# Editing a minibinder against a Marinifilaceae phosphatase protein

The target is a DSP-PTPase phosphatase fused to NAD+ kinase domain-containing protein from Marinifilaceae, and the sequence here may be just one domain of it.

Target: MKTPIIALMLSLILAFSSQAKNKTVKADSVEIIKDFNSAFKYQNYYISAQPSLEALRWYKSQGVRKIVNLRTEKENQDFATYAYNEENMASELGLDYHNLPIGGNKDYTPENLEAFAKLLEGKEKLLIHCRSAGRVTNVLMAYLIQYKGYSANEAARVGRKLKFALPFEKMLGKEISLEIND

Starting 63-residue minibinder: MLPLRIIYTAGNGNQAHFVYEHDKEEVRIELRYANGKREIFEYKDISSEKAYKIFEKLYDKIK

The predicted pose of the binder on its target:
Amino acid sequence: MKTPIIALMLSLILAFSSQAKNKTVKADSVEIIKDFNSAFKYQNYYISAQPSLEALRWYKSQGVRKIVNLRTEKENQDFATYAYNEENMASELGLDYHNLPIGGNKDYTPENLEAFAKLLEGKEKLLIHCRSAGRVTNVLMAYLIQYKGYSANEAARVGRKLKFALPFEKMLGKEISLEIND
Amino acid sequence: MLPLRIIYTAGNGNQAHFVYEHDKEEVRIELRYANGKREIFEYKDISSEKAYKIFEKLYDKIK
Repeated sequence: MKTPIIALMLSLILAFSSQAKNKTVKADSVEIIKDFNSAFKYQNYYISAQPSLEALRWYKSQGVRKIVNLRTEKENQDFATYAYNEENMASELGLDYHNLPIGGNKDYTPENLEAFAKLLEGKEKLLIHCRSAGRVTNVLMAYLIQYKGYSANEAARVGRKLKFALPFEKMLGKEISLEIND
Repeated sequence: MLPLRIIYTAGNGNQAHFVYEHDKEEVRIELRYANGKREIFEYKDISSEKAYKIFEKLYDKIK
């Protein structure tokens, strides 16, 4: 009677299944917030395009305590001219407001990634936004790789469910290769 | 700066390859079909963001 091979094969199958589930959970946890323009939830991060006043109130109701705005000072001043002053509205709502300007390719730097990472320390719920969610997606992907132990492929699977863009790799100072099976 | 390399493989076995040379601002995109057909697209004086948008559209056509 030779039964040990079947038991060993069963053990290996269960172990591989565990690893596959872990990768799926990281990528599949992106939620689309259908009521708002290019708005997503990933773990404790809310990621979006420029929020409306309605969206800001909604984020507060969800337990968001902090805003990280990646738009430039000029963009924020222009927006305040035709819509609302976000810093003032955040203060009115009791939200901690931070502006970390990312205006173009020259601003995708290791220094700005470090500043971003300091704003994301801890596990509080926060809103991270720019104009169209592209800049946020870039910086978040680099953050996941550098500070959260993600592989480039894992970060890209998340980013492709957001507003994946380049050049997120410029903030990392190393060669990045992506290989994704759809 | 080292090149950025991307490979996407579709469920039908078609692949799209992307190599962006940061120092030259150039991209090479190669579509590799499951039947062995290949198509090559090269662009100069292009940002990585614009190069990726082209790549994404080309991949969408073959996936």

The site lies near the target's C-terminus. The binder's first strand pairs with the target strand running from I176 to N181, while the binder's helix reaches target F164, L166 and D182. Nearby, target E169, K170 and E175 meet the binder's loops.

All structures and binding effects here are computed predictions, not measurements. Each step edits the baseline, meaning the best design so far.

## Step 1: Y to K at position 8

Problem: How does this edit alter the interaction with the target?

Solution: The predicted interaction is diminished. Binder Y8, on the first strand, rests against target R160 and I180. Lysine keeps only I180, and binder I7 and T9 lose their packing with target E179 and N181. A flexible, positive side chain is probably a poor substitute for a ring beside an arginine. Y8 stays.

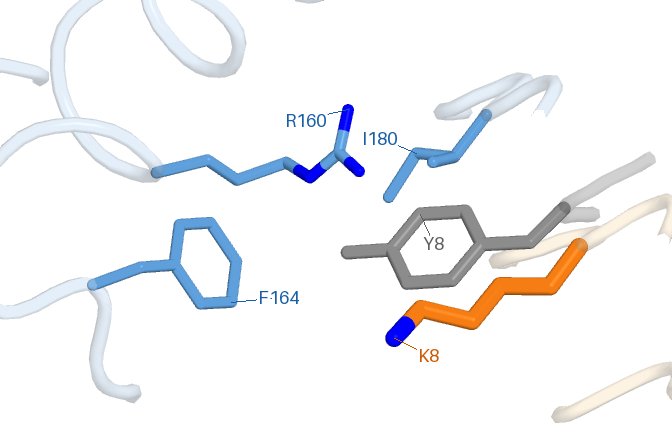
Y to K at binder position 8 near target R160, F164 and I180, with the old side chain gray, the new one orange and target residues blue. Here and below, any dashes link polar atoms that lie close in one sampled model; the discussion ignores those that don't recur across predictions.

## Step 2: I to V at position 6

Problem: Does this edit make the design a weaker binder?

Solution: Yes, it is predicted to be much weaker. Binder I6, also on the first strand, lies against target L178, and valine keeps that contact. The contacts do not explain the loss, though the shorter side chain may fill the space less well. I6 stays.

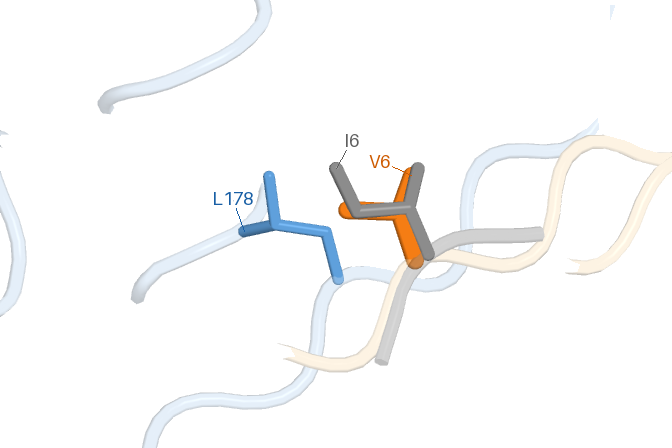
I to V at binder position 6, with target L178.

## Step 3: S to L at position 48

Problem: Relative to the baseline, would this edit be expected to raise or lower binding?

Solution: Lower it sharply, most likely. Binder S48 sits in the helix and touches target L166. With leucine, the prediction finds no reliable placement for the binder, so there are no new contacts to interpret. S48 stays.

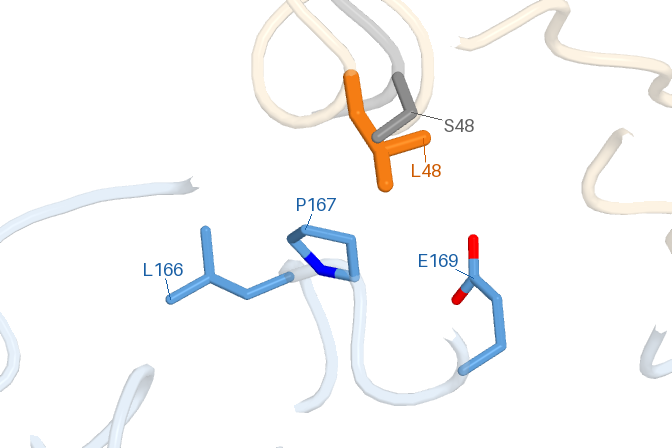
S to L at binder position 48, with target L166, P167 and E169.

## Step 4: S to I at position 48

Problem: Is this variant worth synthesizing if the goal is tighter binding?

Solution: Probably not, as predicted binding looks unchanged. Isoleucine keeps serine's contact with target L166 and adds P167, to no evident benefit. Since isoleucine and leucine are the same size, the previous result probably reflects shape more than bulk. The baseline keeps S48.

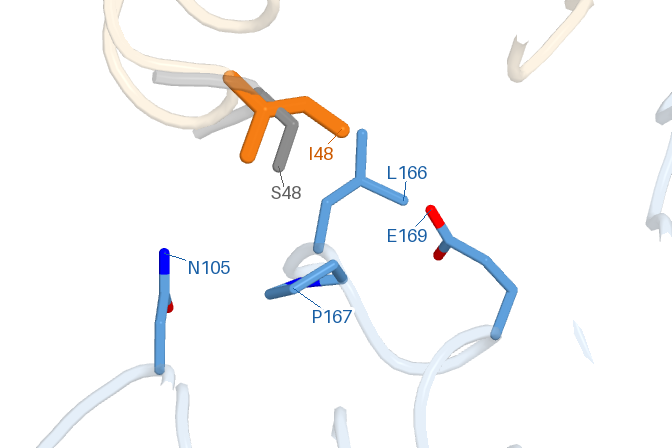
S to I at binder position 48, with target N105, L166, P167 and E169.

## Step 5: H to L at position 22

Problem: Does this edit weaken or strengthen binding?

Solution: It greatly weakens predicted binding. From a binder loop, H22 hydrogen bonds to target E169 and leans against E169 and K170. Leucine makes no lasting contact with the target, and a new touch between binder P3 and target E175 does not compensate. This charged patch seems to need a polar partner. H22 stays.

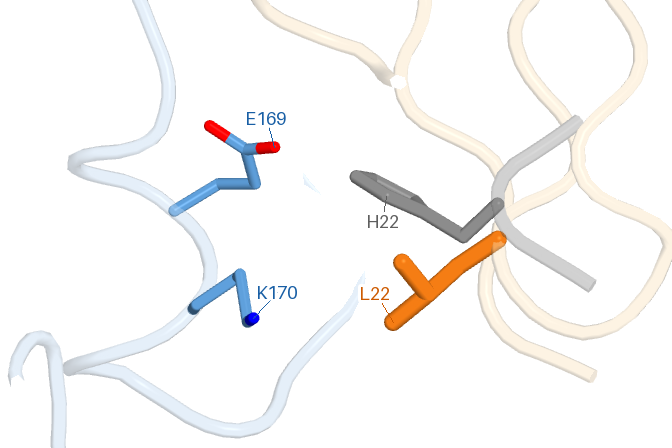
H to L at binder position 22, with target E169 and K170.

## Step 6: Y to N at position 8

Problem: What does this edit do to the interaction?

Solution: The modelled interaction is greatly diminished. Asparagine loses target R160 and only grazes I180. As with lysine, binder I7 and T9 stop packing against target E179 and N181. Both replacements suggest that tyrosine's broad ring covers this surface and steadies the strand around it. Y8 stays.

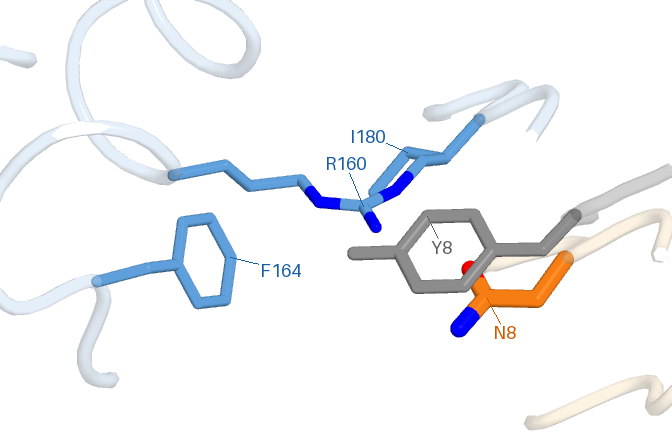
Y to N at binder position 8, with target R160, F164 and I180.

## Step 7: L to R at position 2

Problem: Does this edit make the design bind more weakly?

Solution: No, predicted binding is about the same. Binder L2, in the N-terminal loop, touches target E175, and so does arginine. Opposite charges might be expected to pair, but no salt bridge appears. The baseline keeps L2.

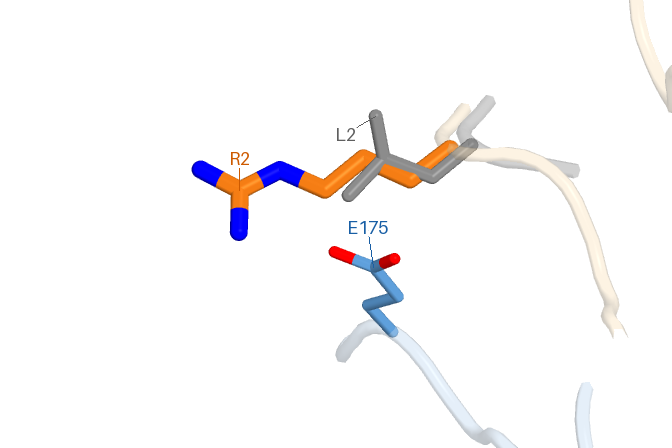
L to R at binder position 2, with target E175.

## Step 8: L to Y at position 4

Problem: Should we expect this edit to raise or lower binding?

Solution: Lower it a great deal, most likely. Binder L4, on the first strand, nestles among target L166, E169 and I176. Tyrosine meets the same residues, so the contacts alone give no explanation. Its larger, rigid ring may fit poorly in a space that suits leucine. L4 stays.

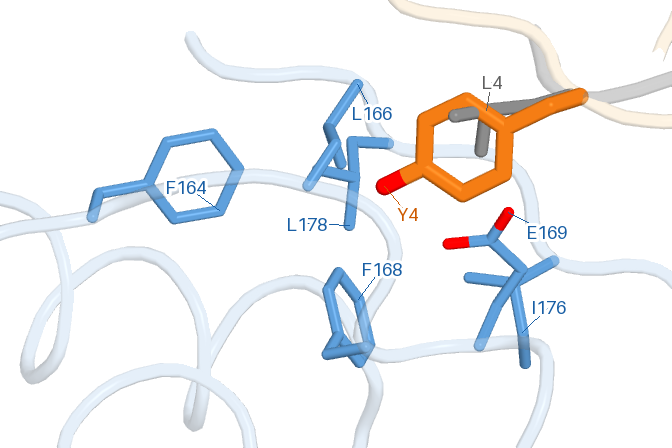
L to Y at binder position 4, with target F164, L166, F168, E169, I176 and L178.

## Step 9: Y to W at position 59

Problem: Is this variant worth making for tighter binding?

Solution: No, it is predicted to bind far worse. Binder Y59, in the helix, touches target D182 and hydrogen bonds to it. Tryptophan keeps the touch but loses the bond, and binder T9 loses its packing with target N181. Tyrosine's hydroxyl is probably well placed for this acidic residue. Y59 stays.

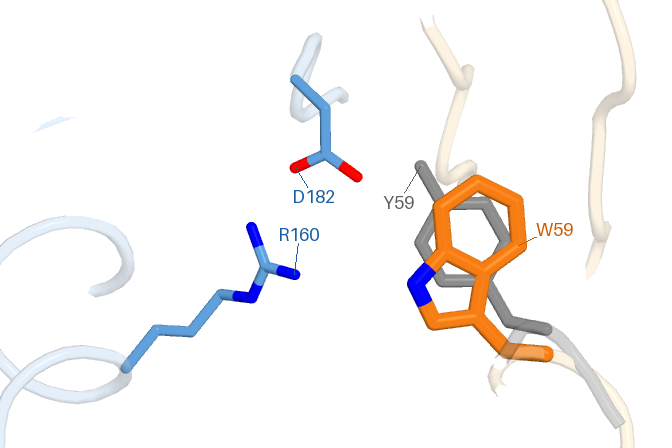
Y to W at binder position 59, with target R160 and D182.

## Step 10: L to Y at position 2

Problem: Is binding weakened or strengthened by this edit?

Solution: It is strengthened in the prediction. Binder L2 touches only target E175, whereas tyrosine reaches K174 as well. The ring may offer a useful surface to the carbon portions of these charged side chains. The design with Y2 becomes the baseline.

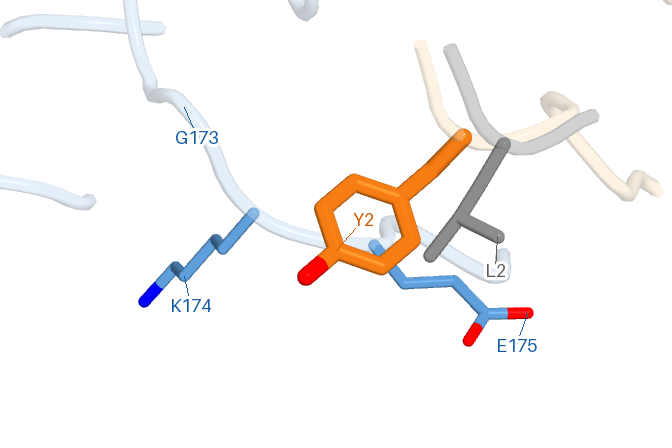
L to Y at binder position 2, with target G173, K174 and E175.

## Step 11: L to A at position 4

Problem: How does the interaction change with this edit?

Solution: The computed interaction is greatly diminished. Alanine scarcely reaches target L166, E169 and I176, which binder L4 sits firmly against. Binder Y2 picks up target G173, but that does not make up the loss. With tyrosine apparently too large and alanine too small, this position seems to demand a close fit. L4 stays.

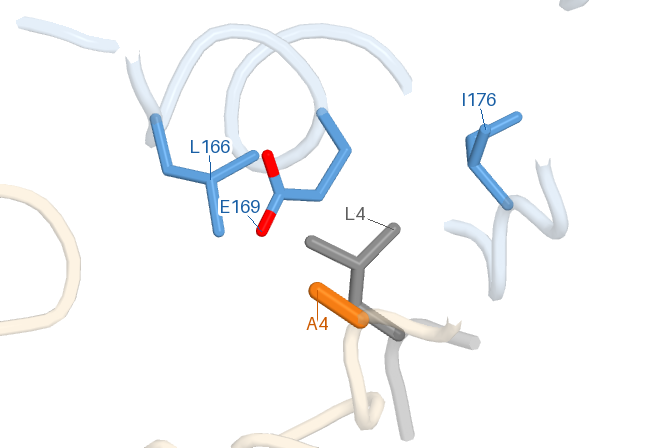
L to A at binder position 4, with target L166, E169 and I176.

## Step 12: Y to W at position 52

Problem: Does this edit give a weaker binder?

Solution: Yes, a much weaker one is predicted. Binder Y52, in the helix, covers hydrophobic target residues F164 and L166, and tryptophan still meets both. Elsewhere, binder Y2 gains target G173, while binder M1 and T9 lose their packing with target K170 and N181. The bigger ring may shift how the whole binder sits. Y52 stays.

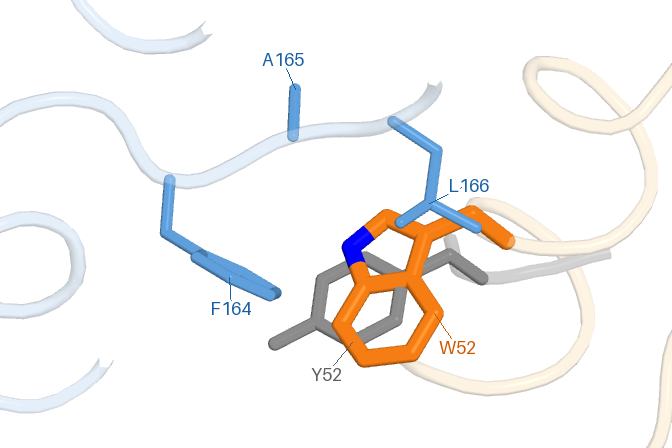
Y to W at binder position 52, with target F164, A165 and L166.

## Step 13: R to A at position 5

Problem: Compared with the baseline, is this edit likely to raise or lower binding?

Solution: It is predicted to lower it sharply. In this baseline, binder R5 on the first strand forms a salt bridge with target E175, touches S177 and makes backbone hydrogen bonds with I176 and L178. Alanine keeps everything except the salt bridge, making the lost charge pair the likely cause. Added packing of binder Y2 with target G173, and binder H22 with target E169, does not offset it. R5 stays.

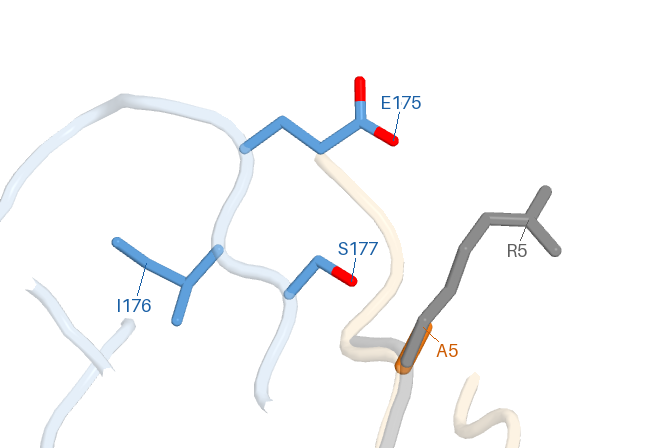
R to A at binder position 5, with target E175, I176 and S177.

## Step 14: L to S at position 4

Problem: Would this variant be worth synthesizing to tighten binding?

Solution: No, its predicted binding is much worse. Serine trades leucine's packing against target L166, E169 and I176 for a hydrogen bond to E169, and binder H22 loses touch with target K170. A polar bond apparently cannot replace a well-fitted hydrophobic side chain here. L4 stays.

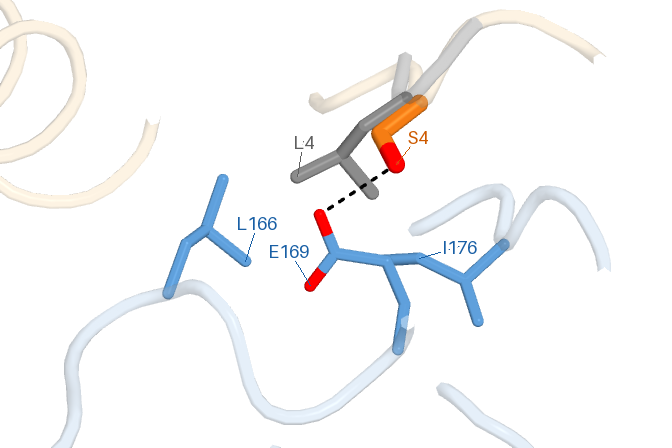
L to S at binder position 4, with target L166, E169 and I176.

## Step 15: Y to V at position 52

Problem: Does this edit strengthen binding or weaken it?

Solution: It weakens modelled binding considerably. Valine only brushes target F164 and no longer reaches L166. Binder S48 also loses target L166 and binder T9 its packing with target N181, although binder E49 gains target P167. Taken with tryptophan, this suggests the patch suits a ring of about tyrosine's size. Y52 stays.

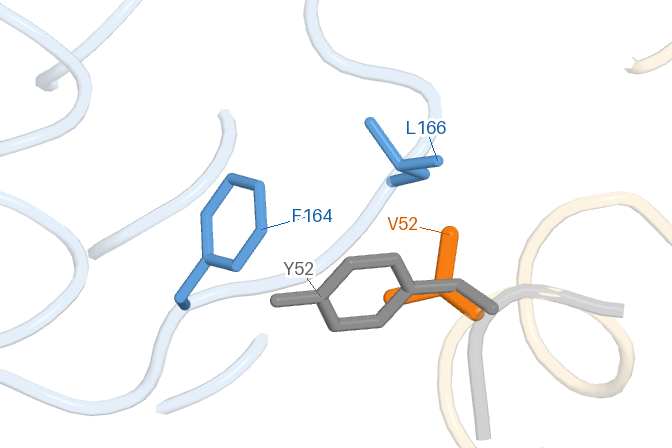
Y to V at binder position 52, with target F164 and L166.

## Step 16: I to L at position 6

Problem: How does this edit affect the interaction between binder and target?

Solution: The predicted interaction is greatly diminished. Leucine still meets target L178, but binder Y8 and T9 lose their packing with target R160 and N181. Valine has isoleucine's branching near the backbone and leucine has its size, yet both fare badly, so the position probably needs the two features together. I6 stays.

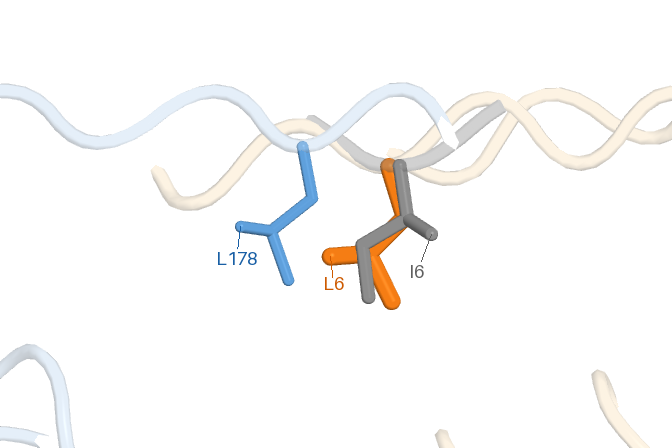
I to L at binder position 6, with target L178.

## Step 17: P to M at position 3

Problem: Is the design a weaker binder after this edit?

Solution: Yes, far weaker in the prediction. At this loop position, proline and methionine alike only skim target E175 and I176. However, binder M1 loses target K170 and binder Y2 loses target E175, while binder H22 gains packing with target E169. Proline's rigid backbone may be what positions its neighbors. P3 stays.

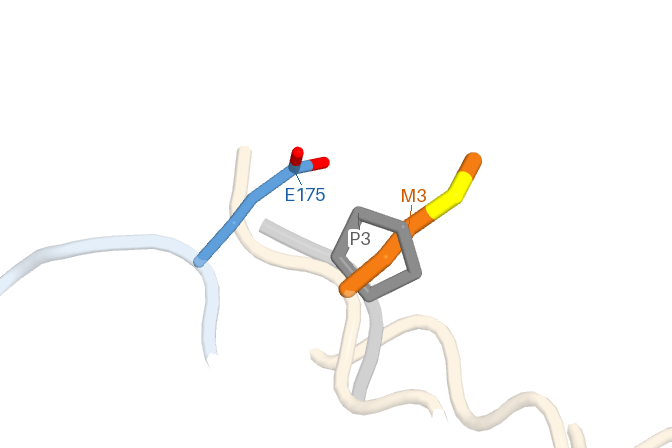
P to M at binder position 3, with target E175.

## Step 18: Y to P at position 2

Problem: Relative to the baseline, would this edit be expected to raise or lower binding?

Solution: Raise it, most likely. Proline keeps tyrosine's contact with target E175 and gives up K174, while binder M1 gains target E169. Reaching K174 is therefore not the only way to improve this position. Adjacent prolines may stiffen the loop in a shape that presents M1 well. The design with P2 becomes the baseline.

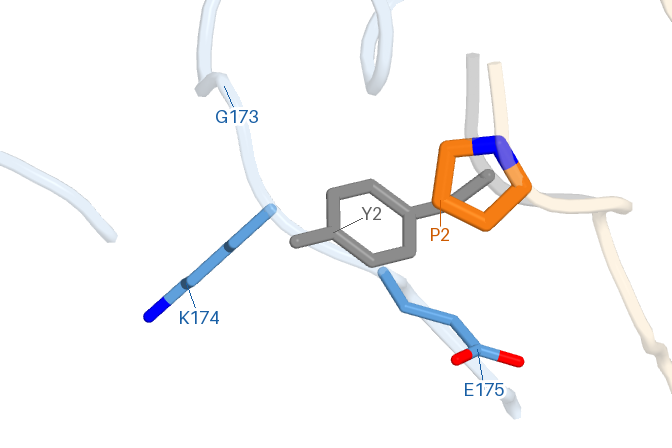
Y to P at binder position 2, with target G173, K174 and E175.

## The resulting design

The best design overall is the one from step 18: MPPLRIIYTAGNGNQAHFVYEHDKEEVRIELRYANGKREIFEYKDISSEKAYKIFEKLYDKIK

It differs from the start only by L to P at position 2, reached by way of tyrosine. It is predicted to bind far better than the starting design, with a confidently modelled interface that also includes a hydrogen bond from binder T9 to target N181.

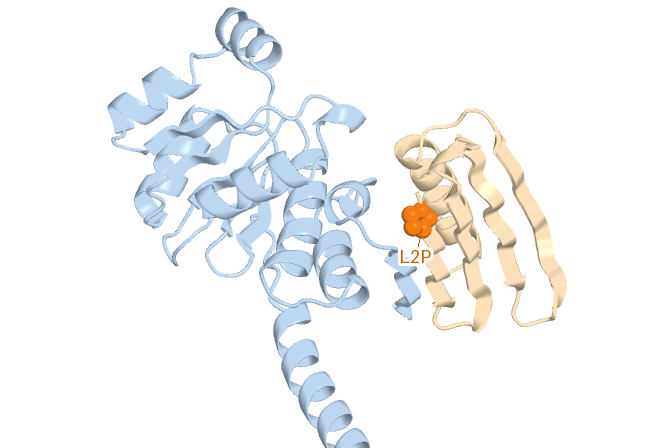
The final complex, with the target pale blue, the binder pale orange and the side chain that differs from the start as orange spheres.

## What this target wants from a binder

The predictions favor a binder strand whose residues 5, 7 and 9 pair through the backbone with target L178, I180 and D182. Between them, side chains need a close fit: leucine at 4 against target L166 and I176, isoleucine at 6 against L178, and tyrosine at 8 across R160 and I180. Arginine is preferred to alanine at 5, although its salt bridge to target E175 is not seen in the final model.

Away from the strand, they favor binder Y52 over target F164 and L166, with binder H22 and Y59 hydrogen bonding to target E169 and D182. Binder position 48 accepts serine or isoleucine, but not leucine. Proline is preferred at both 2 and 3, and position 2 is the only place where edits improve predicted binding.

They disfavor shrinking or enlarging the fitted side chains at binder positions 4 and 52, replacing Y8 with lysine or asparagine, and removing the hydrogen bonds to the target's acidic residues. Even conservative edits, such as I to V or L at 6 and Y to W at 52 or 59, are predicted to be costly.